The target is a protein from Bernardetia, annotated as containing a secretion system C-terminal sorting domain. The binder is a 124-residue nanobody, and both chains are numbered sequentially, without an antibody numbering scheme.

Target sequence: MNISKLIFALIFTLGFTFNSFATNVNTIKDVNEFTTTFSTKINNQATANIQNNQGTVIVTLTNEQGNILQERTITSENIKYTISLESLPKGTYFLQVRGEEKSSYETYYVN

Starting nanobody: QVQLQQSGGGLVQAGGSLRLSCAASGRTDSILTAGWFRQAPGKEREFVGGIIIVTSYTTYADSVRGRFTISRDDAKATVYLQMNSLKPEDTAVYYCATSDAFIRLSSEELYEIWGQGTQVTVSS

The two are predicted to dock like this:
């Protein structure tokens, strides 16, 4: 088992980045591994359930023309973010949760 | 981790047609929006048209509406700009751009990844 060689190689890699490219190696840290689940449309509401958030994510509601109708920055570890679709014009809408490394979205139709 | 490679430009006579291609590589499944912009000599870069990938919703600048059409080929991860009835004032460097977010298609500052540009020259 070459665990000591693996640890030794990691130390040498970090040493090089401290001299010239430390920010590049240091940016390989843990990624914010939040999860998002989306509701079906119930009572003209859409919900993004964000879990295990260890950083900053942005929640947006947009229409199919790209207009941002709502935007909120989330720093909470866990939150259910609910948006009313009531009174919106008939059409297609996107609820997106976006972090630094990943995003997800759900499509909602208003009749 | 997305890169854009443009092709399809060149010289064409007024009234002619050209199709520009914007081929994406890398994490192409992350692309949600794409836009086309152009910059004529001595002018600011301006919006030409854009598309929301998942719905194929398109919108165009008034100056090109009815003459230009955006389409896509999902298998090739490529977005096209078909330019018909070209005029000398369409002469410009054309750029494609993409975003991994749903954005206002005409807002160039919201696009994260840009192609290298391709020259279109329309002679009279």
């Amino acid at each position: 088992m070459n665990i000591s060689k693996l640890i030794f190689a990691l130390i040498f890699t970090l040493g090089f980045t401290f001299n010239s490219f430390a920010t590049n190696v240091n940016t390989i840290k843990d990624v914010n591994e939040f999860t998002t689940t989306f509701s079906t449309k119930i009572n003209n509401q859409a919900t993004a359930n964000i879990q295990n958030n260890q950083g900053t994510v942005i929640v947006t509601l947009t229409n199919e023309q790209g207009n941002i109708l709502q935007e909120r920055t989330i720093t909470s570890e866990n939150i259910k973010y609910t948006i009313s679709l009531e009174s919106l014009p008939k059409g297609t809408y996107f609820l997106q949760v976006r972090g630094e490394e990943k995003s997800s979205y759900e499509t909602y139709y208003v009749n | 981790q997305v890169q854009l490679q443009q092709s399809g430009g060149g010289l064409v006579q007024a009234g002619g047609s050209l199709r520009l291609s914007c081929a994406a590589s890398g994490r192409t499944d992350s692309i949600l929006t794409a836009g086309w912009f152009r910059q004529a000599p001595g002018k600011e870069r301006e919006f030409v048209g854009g598309i929301i990938i998942v719905t194929s919703y398109t919108t165009y600048a008034d100056s090109v509406r009815g003459r230009f059409t955006i389409s896509r080929d999902d298998a090739k991860a490529t977005v096209y700009l078909q330019m018909n009835s070209l005029k000398p004032e369409d002469t410009a460097v054309y750029y494609c751009a993409t975003s991994d977010a749903f954005i206002r298609l005409s807002s160039e500052e919201l696009y994260e990844i840009w192609g290298q540009g391709t020259q279109v020259t329309v002679s009279s």

The site spans the target's strand residues T62, T92, F94, Q96, R98, S103, Y105 and T107, plus loop residues E64 to N67, E101 and K102. Initially, the nanobody's CDR1 touches target Y105, CDR2 covers target E64, Q65 and F94, and CDR3 lies across the strands, with salt bridges from its D100 and E112 to target R98.

All structures and binding effects here come from computer modelling rather than measurement. Each mutant is made from, and compared with, the template, meaning the best design so far. Replacements are always in the nanobody.

## Mutant 1: I52L+Y57T+R104Q

With I52L+Y57T+R104Q applied, predicted binding is reduced. In CDR2, I52 packs against target E64 and F94, but leucine keeps only E64. Y57 lies against target E64 and Q65, whereas the shorter threonine just grazes E64. In CDR3, Q104 retains the hydrogen bond to target G66, which runs between backbones. Thinner CDR2 packing is the likely cost.

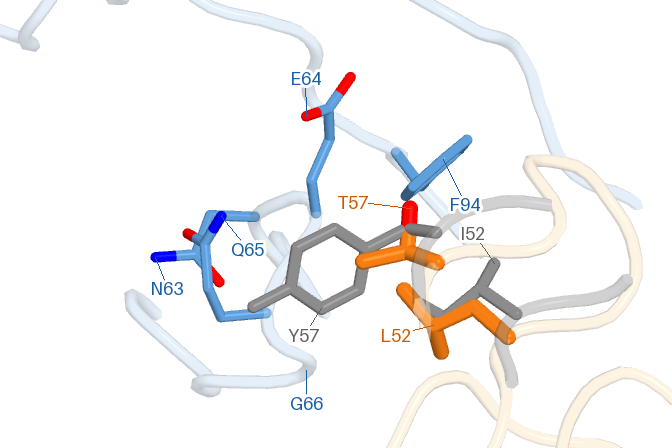
I52L and Y57T near target E64, Q65 and F94, with old side chains gray, new ones orange and target residues blue. These views use one predicted model apiece and draw its polar contacts as dashes; the text counts only contacts that most of the models share.

## Mutant 2: F102W+I103E+R104S

Put simply, F102W+I103E+R104S is predicted to make the nanobody stick much less tightly. The model cannot place this mutant reliably. In the template, CDR3's F102 nestles among target T62, F94, Q96 and Y105, while I103 and R104 sit by target G66. Tryptophan may be too bulky, but the loop also becomes more negative, so the blame cannot be assigned.

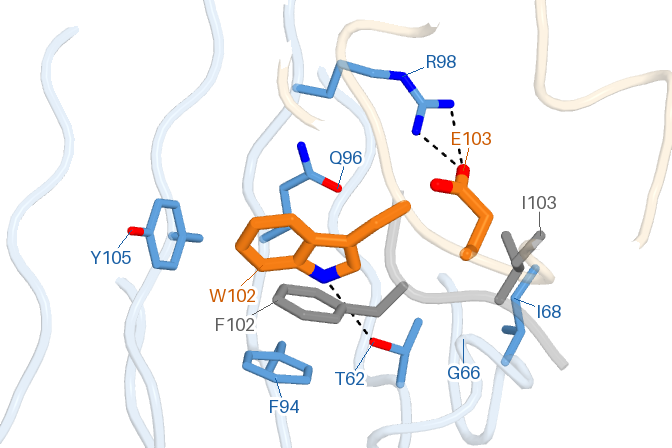
F102W and I103E with target T62, G66, F94, Q96 and Y105.

## Mutant 3: I52R

Compared with the template, the nanobody carrying I52R shows a gain in predicted affinity. Arginine still packs on target F94, and it hydrogen-bonds to the backbone of target E64, which isoleucine's side chain cannot do.

The pose shifts too. Nanobody V54 reaches target Y105 and T55 hydrogen-bonds to target E64, while F102 and R104 lose their backbone bonds to target Q96 and G66. The stronger CDR2 grip presumably outweighs those losses. This becomes the template.

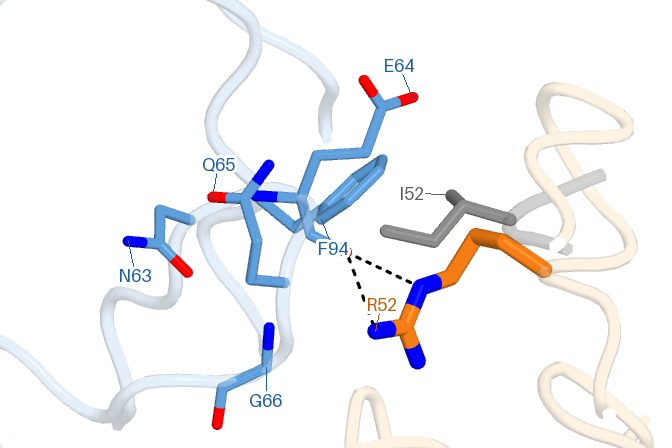
I52R beside target E64, Q65 and F94.

## Mutant 4: T55I+F102G

With T55I+F102G, the nanobody likely ranks far below the template. No dependable pose emerges. Isoleucine lacks the hydroxyl T55 can offer target E64, and glycine removes the ring that covers target F94, Q96 and Y105 while making CDR3 more flexible. Either could hurt.

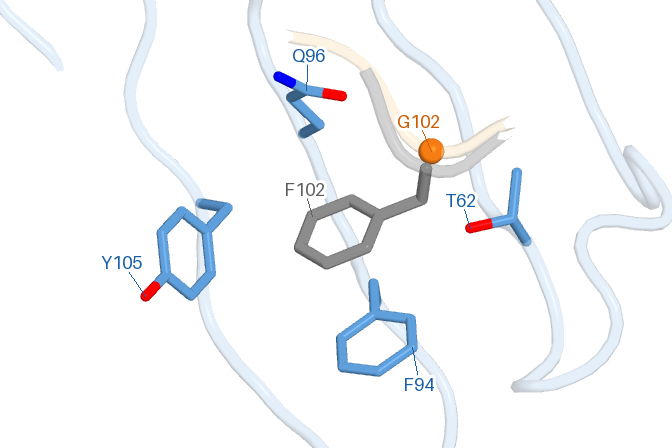
F102G laid onto the template's pose, with target T62, F94, Q96 and Y105.

## Mutant 5: L32F+R104K

Once L32F+R104K is introduced, the nanobody is expected to be a much weaker binder. In CDR1, phenylalanine keeps leucine's contact with target Y105 and adds target Q96. K104, like arginine, only brushes target Q65 and G66. However, the pose moves, costing R52 its packing on target F94 and T55 its bond to target E64. The larger ring may push CDR2 out of position.

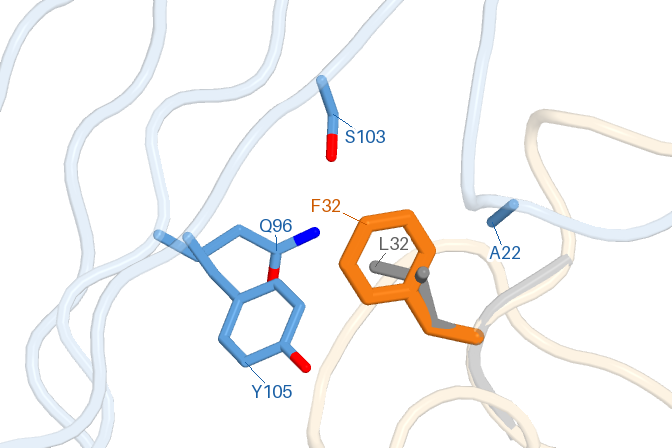
L32F with target Q96, S103 and Y105, the old binder laid onto the new pose.

## Mutant 6: F102I+R104S

With F102I+R104S applied, modelled binding is reduced. I102 packs on target F94 and Q96 and makes a backbone bond to Q96, but misses Y105, which phenylalanine reaches. S104 stays marginal. Nanobody R52 and Y57 gain hydrogen bonds to target Q65, and D100 switches its backbone bond from target Q96 to S103. These polar contacts apparently do not make up for the missing ring.

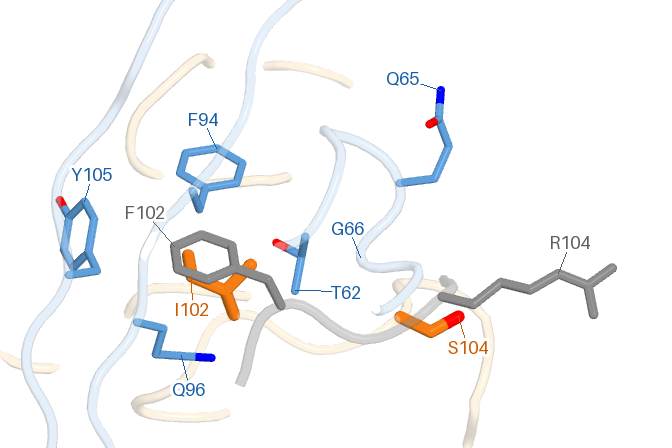
F102I and R104S with target Q65, G66, F94, Q96 and Y105.

## Mutant 7: D100M+F102Y

In short, D100M+F102Y is predicted to loosen the nanobody's hold greatly. Its placement becomes uncertain. CDR3's D100 bonds to target Q96 through the backbone, which methionine could also do, but the new side chain is long and nonpolar. Tyrosine adds a hydroxyl that may fit poorly among target F94, Q96 and Y105. Their effects cannot be separated.

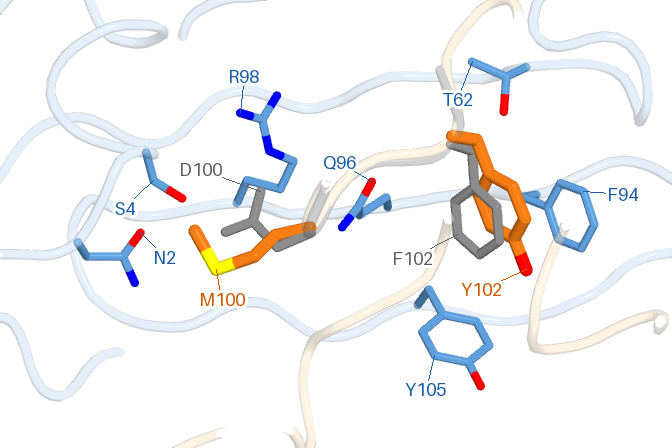
D100M and F102Y laid onto the template's pose, with target F94, Q96, R98 and Y105.

## Mutant 8: R52T+T55K+F102I

Relative to the template, R52T+T55K+F102I brings a large loss of predicted affinity. There is no trustworthy pose to inspect. All of the replaced side chains rest on target F94, and R52 and T55 also hydrogen-bond to target E64, so CDR2 and CDR3 are probably disturbed together.

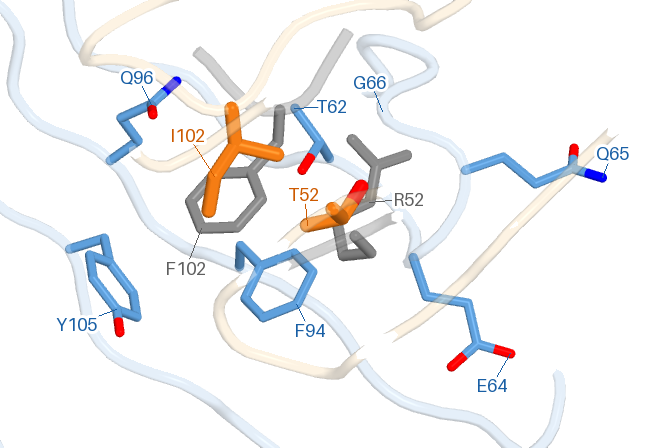
F102I and R52T with target T62, E64, F94, Q96 and Y105.

## Mutant 9: F102W

With F102W, the nanobody is predicted to rank well below the template. This replacement alone leaves the model unable to settle on a pose. Tryptophan is aromatic too, so the space by target F94, Q96 and Y105 seems to need a particular size and shape.

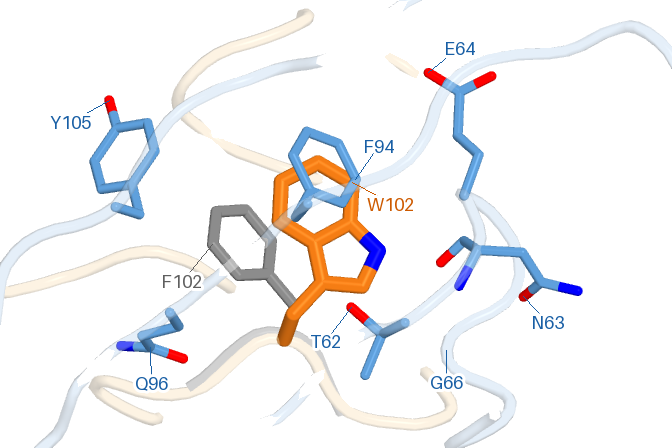
F102W laid onto the template's pose, with target T62, F94, Q96 and Y105.

## Mutant 10: F102I

Once F102I is introduced, the nanobody becomes a far weaker binder in the model. Again no reliable pose appears. Branched isoleucine probably cannot reproduce a flat ring's packing against target F94 and Y105. The drop is milder when R104S accompanies it in mutant 6, and the contacts do not explain why.

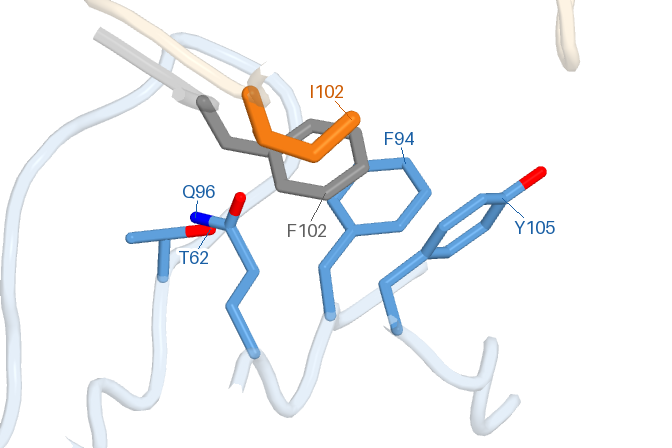
F102I among target T62, F94, Q96 and Y105.

## Mutant 11: I103L+R104N+E112F

With I103L+R104N+E112F applied, predicted binding falls sharply. These CDR3 positions are all peripheral in the template. L103 gains packing on target I68, N104 still skims target Q65 and G66, and F112, like glutamate, hardly meets target R98. The contacts leave the drop unexplained, although losing a negative charge near R98 could contribute.

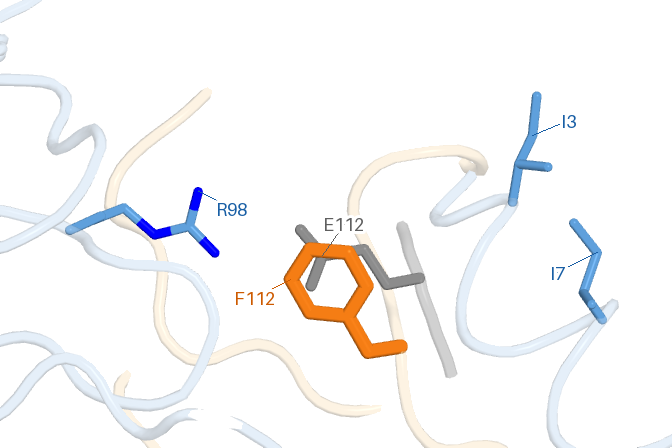
E112F with target I3, I7 and R98.

## Mutant 12: L32V+D100T

Put simply, L32V+D100T is expected to make the nanobody stick more tightly. Valine keeps leucine's packing on target Y105, and threonine keeps aspartate's backbone bond to target Q96. The gains lie elsewhere: nanobody F102 recovers its backbone bond to Q96, and E112 its salt bridge with target R98. The new β-branched side chains may help the loops seat, though neither is tested alone. Both carry forward into the new template.

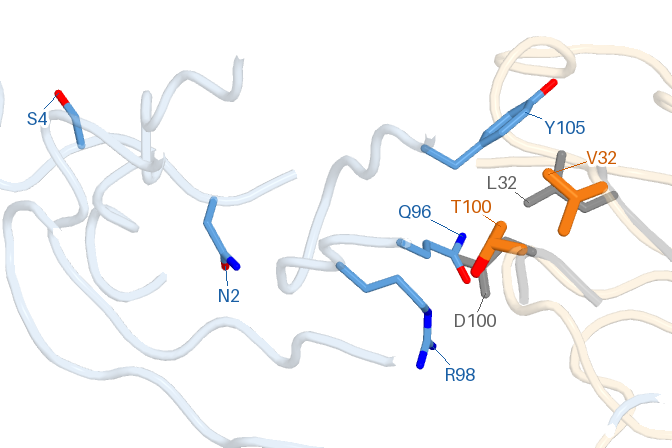
D100T and L32V with target Q96, R98 and Y105.

## Mutant 13: R52I+Y57K+E108P

Against the template, R52I+Y57K+E108P gives a large gain in predicted affinity. Here R52 bonds to the backbone of target E64 but no longer packs on F94, and the restored isoleucine packs on both. K57 lies against target E64 as tyrosine does, adding a complementary charge, though without a salt bridge. Neither glutamate nor proline at CDR3 position 108 holds a steady target contact, but proline may stiffen the loop.

The pose shifts, with nanobody T100 gaining a hydrogen bond to target R98 and T55 losing its bond to target E64. No replacement earns the credit alone, and mutant 3 suggests that the better residue at 52 depends on its surroundings. This is the new template.

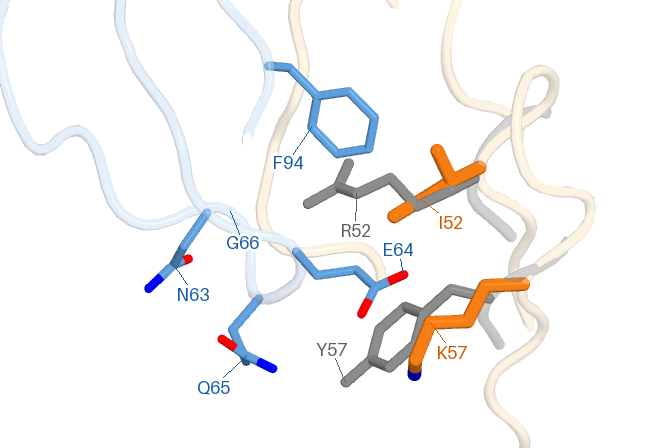
R52I and Y57K beside target E64, Q65 and F94.

## Mutant 14: R27I+V54Y+I103R

With R27I+V54Y+I103R, the nanobody likely ranks far behind the template. Its position on the target is unresolved. CDR1's R27 makes a salt bridge and a hydrogen bond with target E101, which isoleucine cannot supply. Tyrosine may crowd the spot where CDR2's V54 meets target F94 and Y105, while I103 has little contact to lose.

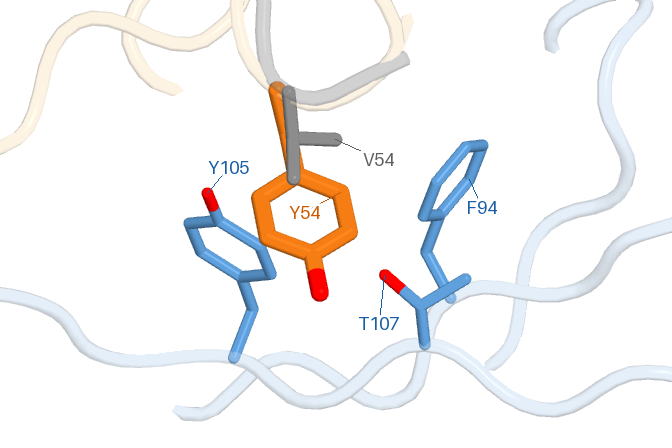
V54Y laid onto the template's pose, with target F94, Y105 and T107.

## Mutant 15: F102I

Once F102I is introduced into this template, the nanobody is computed to be a much weaker binder. It adopts a different pose, where I102 packs on target F94, Q96 and Y105 and makes a backbone bond to Q96, but lacks phenylalanine's contact with T62. Touching many of the same residues apparently does not mean fitting them equally well.

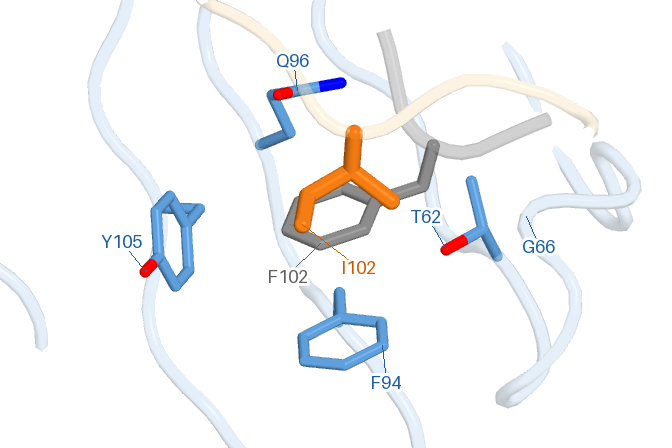
F102I with target T62, G66, F94, Q96 and Y105.

## Mutant 16: I52V+F102R

With I52V+F102R applied, predicted binding is greatly reduced. The model finds no convincing arrangement. Valine shortens the side chain touching target E64 and F94. Arginine puts a flexible, charged group where F102 packs among target T62, F94, Q96 and Y105, the likelier culprit given earlier results at that position.

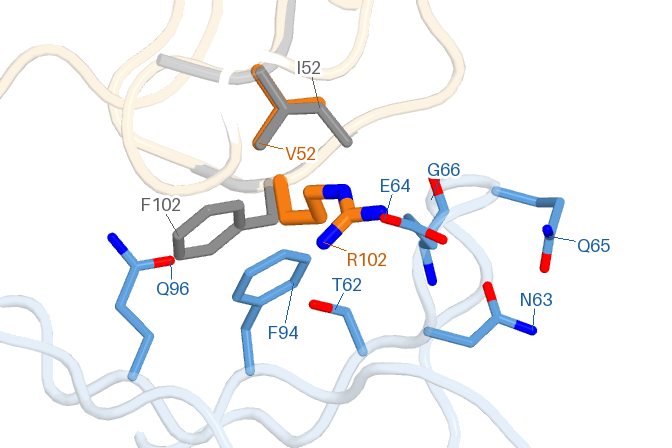
F102R and I52V laid onto the template's pose, with target T62, E64, F94 and Q96.

## Mutant 17: V54F+A101N+E112Q

In short, V54F+A101N+E112Q is predicted to make the nanobody hold on far less tightly. No pose is well supported. Phenylalanine adds bulk against target F94 and Y105, asparagine enlarges the small A101 that rests on target R98, and glutamine removes the charge behind E112's salt bridge with R98. Any of these could contribute.

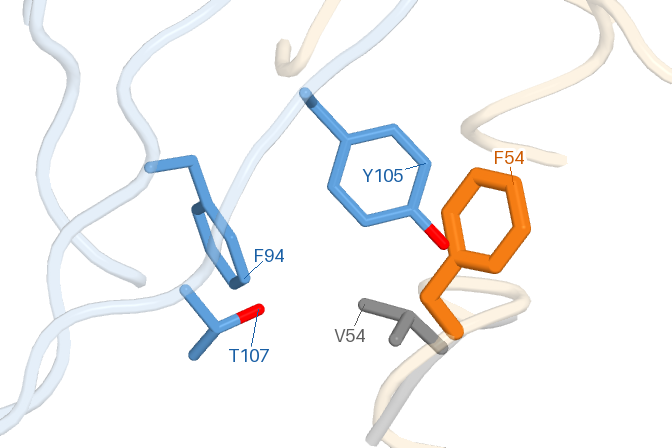
V54F laid onto the template's pose, with target F94, Y105 and T107.

## The resulting design

The best design overall is mutant 13, which differs from the start by L32V+Y57K+D100T+E108P, with position 52 back at isoleucine. Its interface is modelled with confidence, and its predicted binding is far better than the starting nanobody's.

Final nanobody: QVQLQQSGGGLVQAGGSLRLSCAASGRTDSIVTAGWFRQAPGKEREFVGGIIIVTSKTTYADSVRGRFTISRDDAKATVYLQMNSLKPEDTAVYYCATSTAFIRLSSPELYEIWGQGTQVTVSS

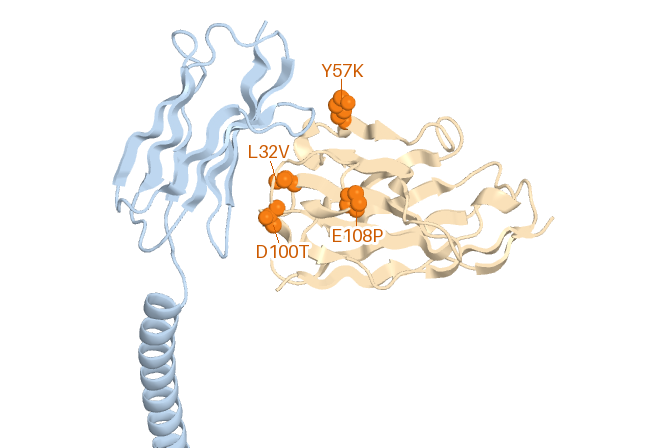
The final complex, with the target pale blue, the binder pale orange and side chains that differ from the start as orange spheres.

## What this target wants

The predictions most clearly favor phenylalanine at nanobody position 102, packed among target T62, F94, Q96 and Y105. Tryptophan and isoleucine each lose heavily on their own, and no combination that replaces F102 improves.

Around that ring, they favor modest side chains: nanobody V32, I52, V54 and T55 cover target F94 and Y105, although arginine at 52 also helps in the starting background. Aromatics at 32 or 54 appear only in much poorer mutants, always with other replacements.

At the edges, the favored design uses complementary polar groups. Nanobody R27 pairs with target E101, K57 lies by target E64, and R104 hydrogen-bonds to target N67. Target R98 receives a hydrogen bond from T100, packing from A101 and a salt bridge from E112, while T100's backbone holds target Q96. Overall, the predictions favor keeping F102, avoiding extra bulk over the target's aromatic patch, and preserving the charge pairs around it.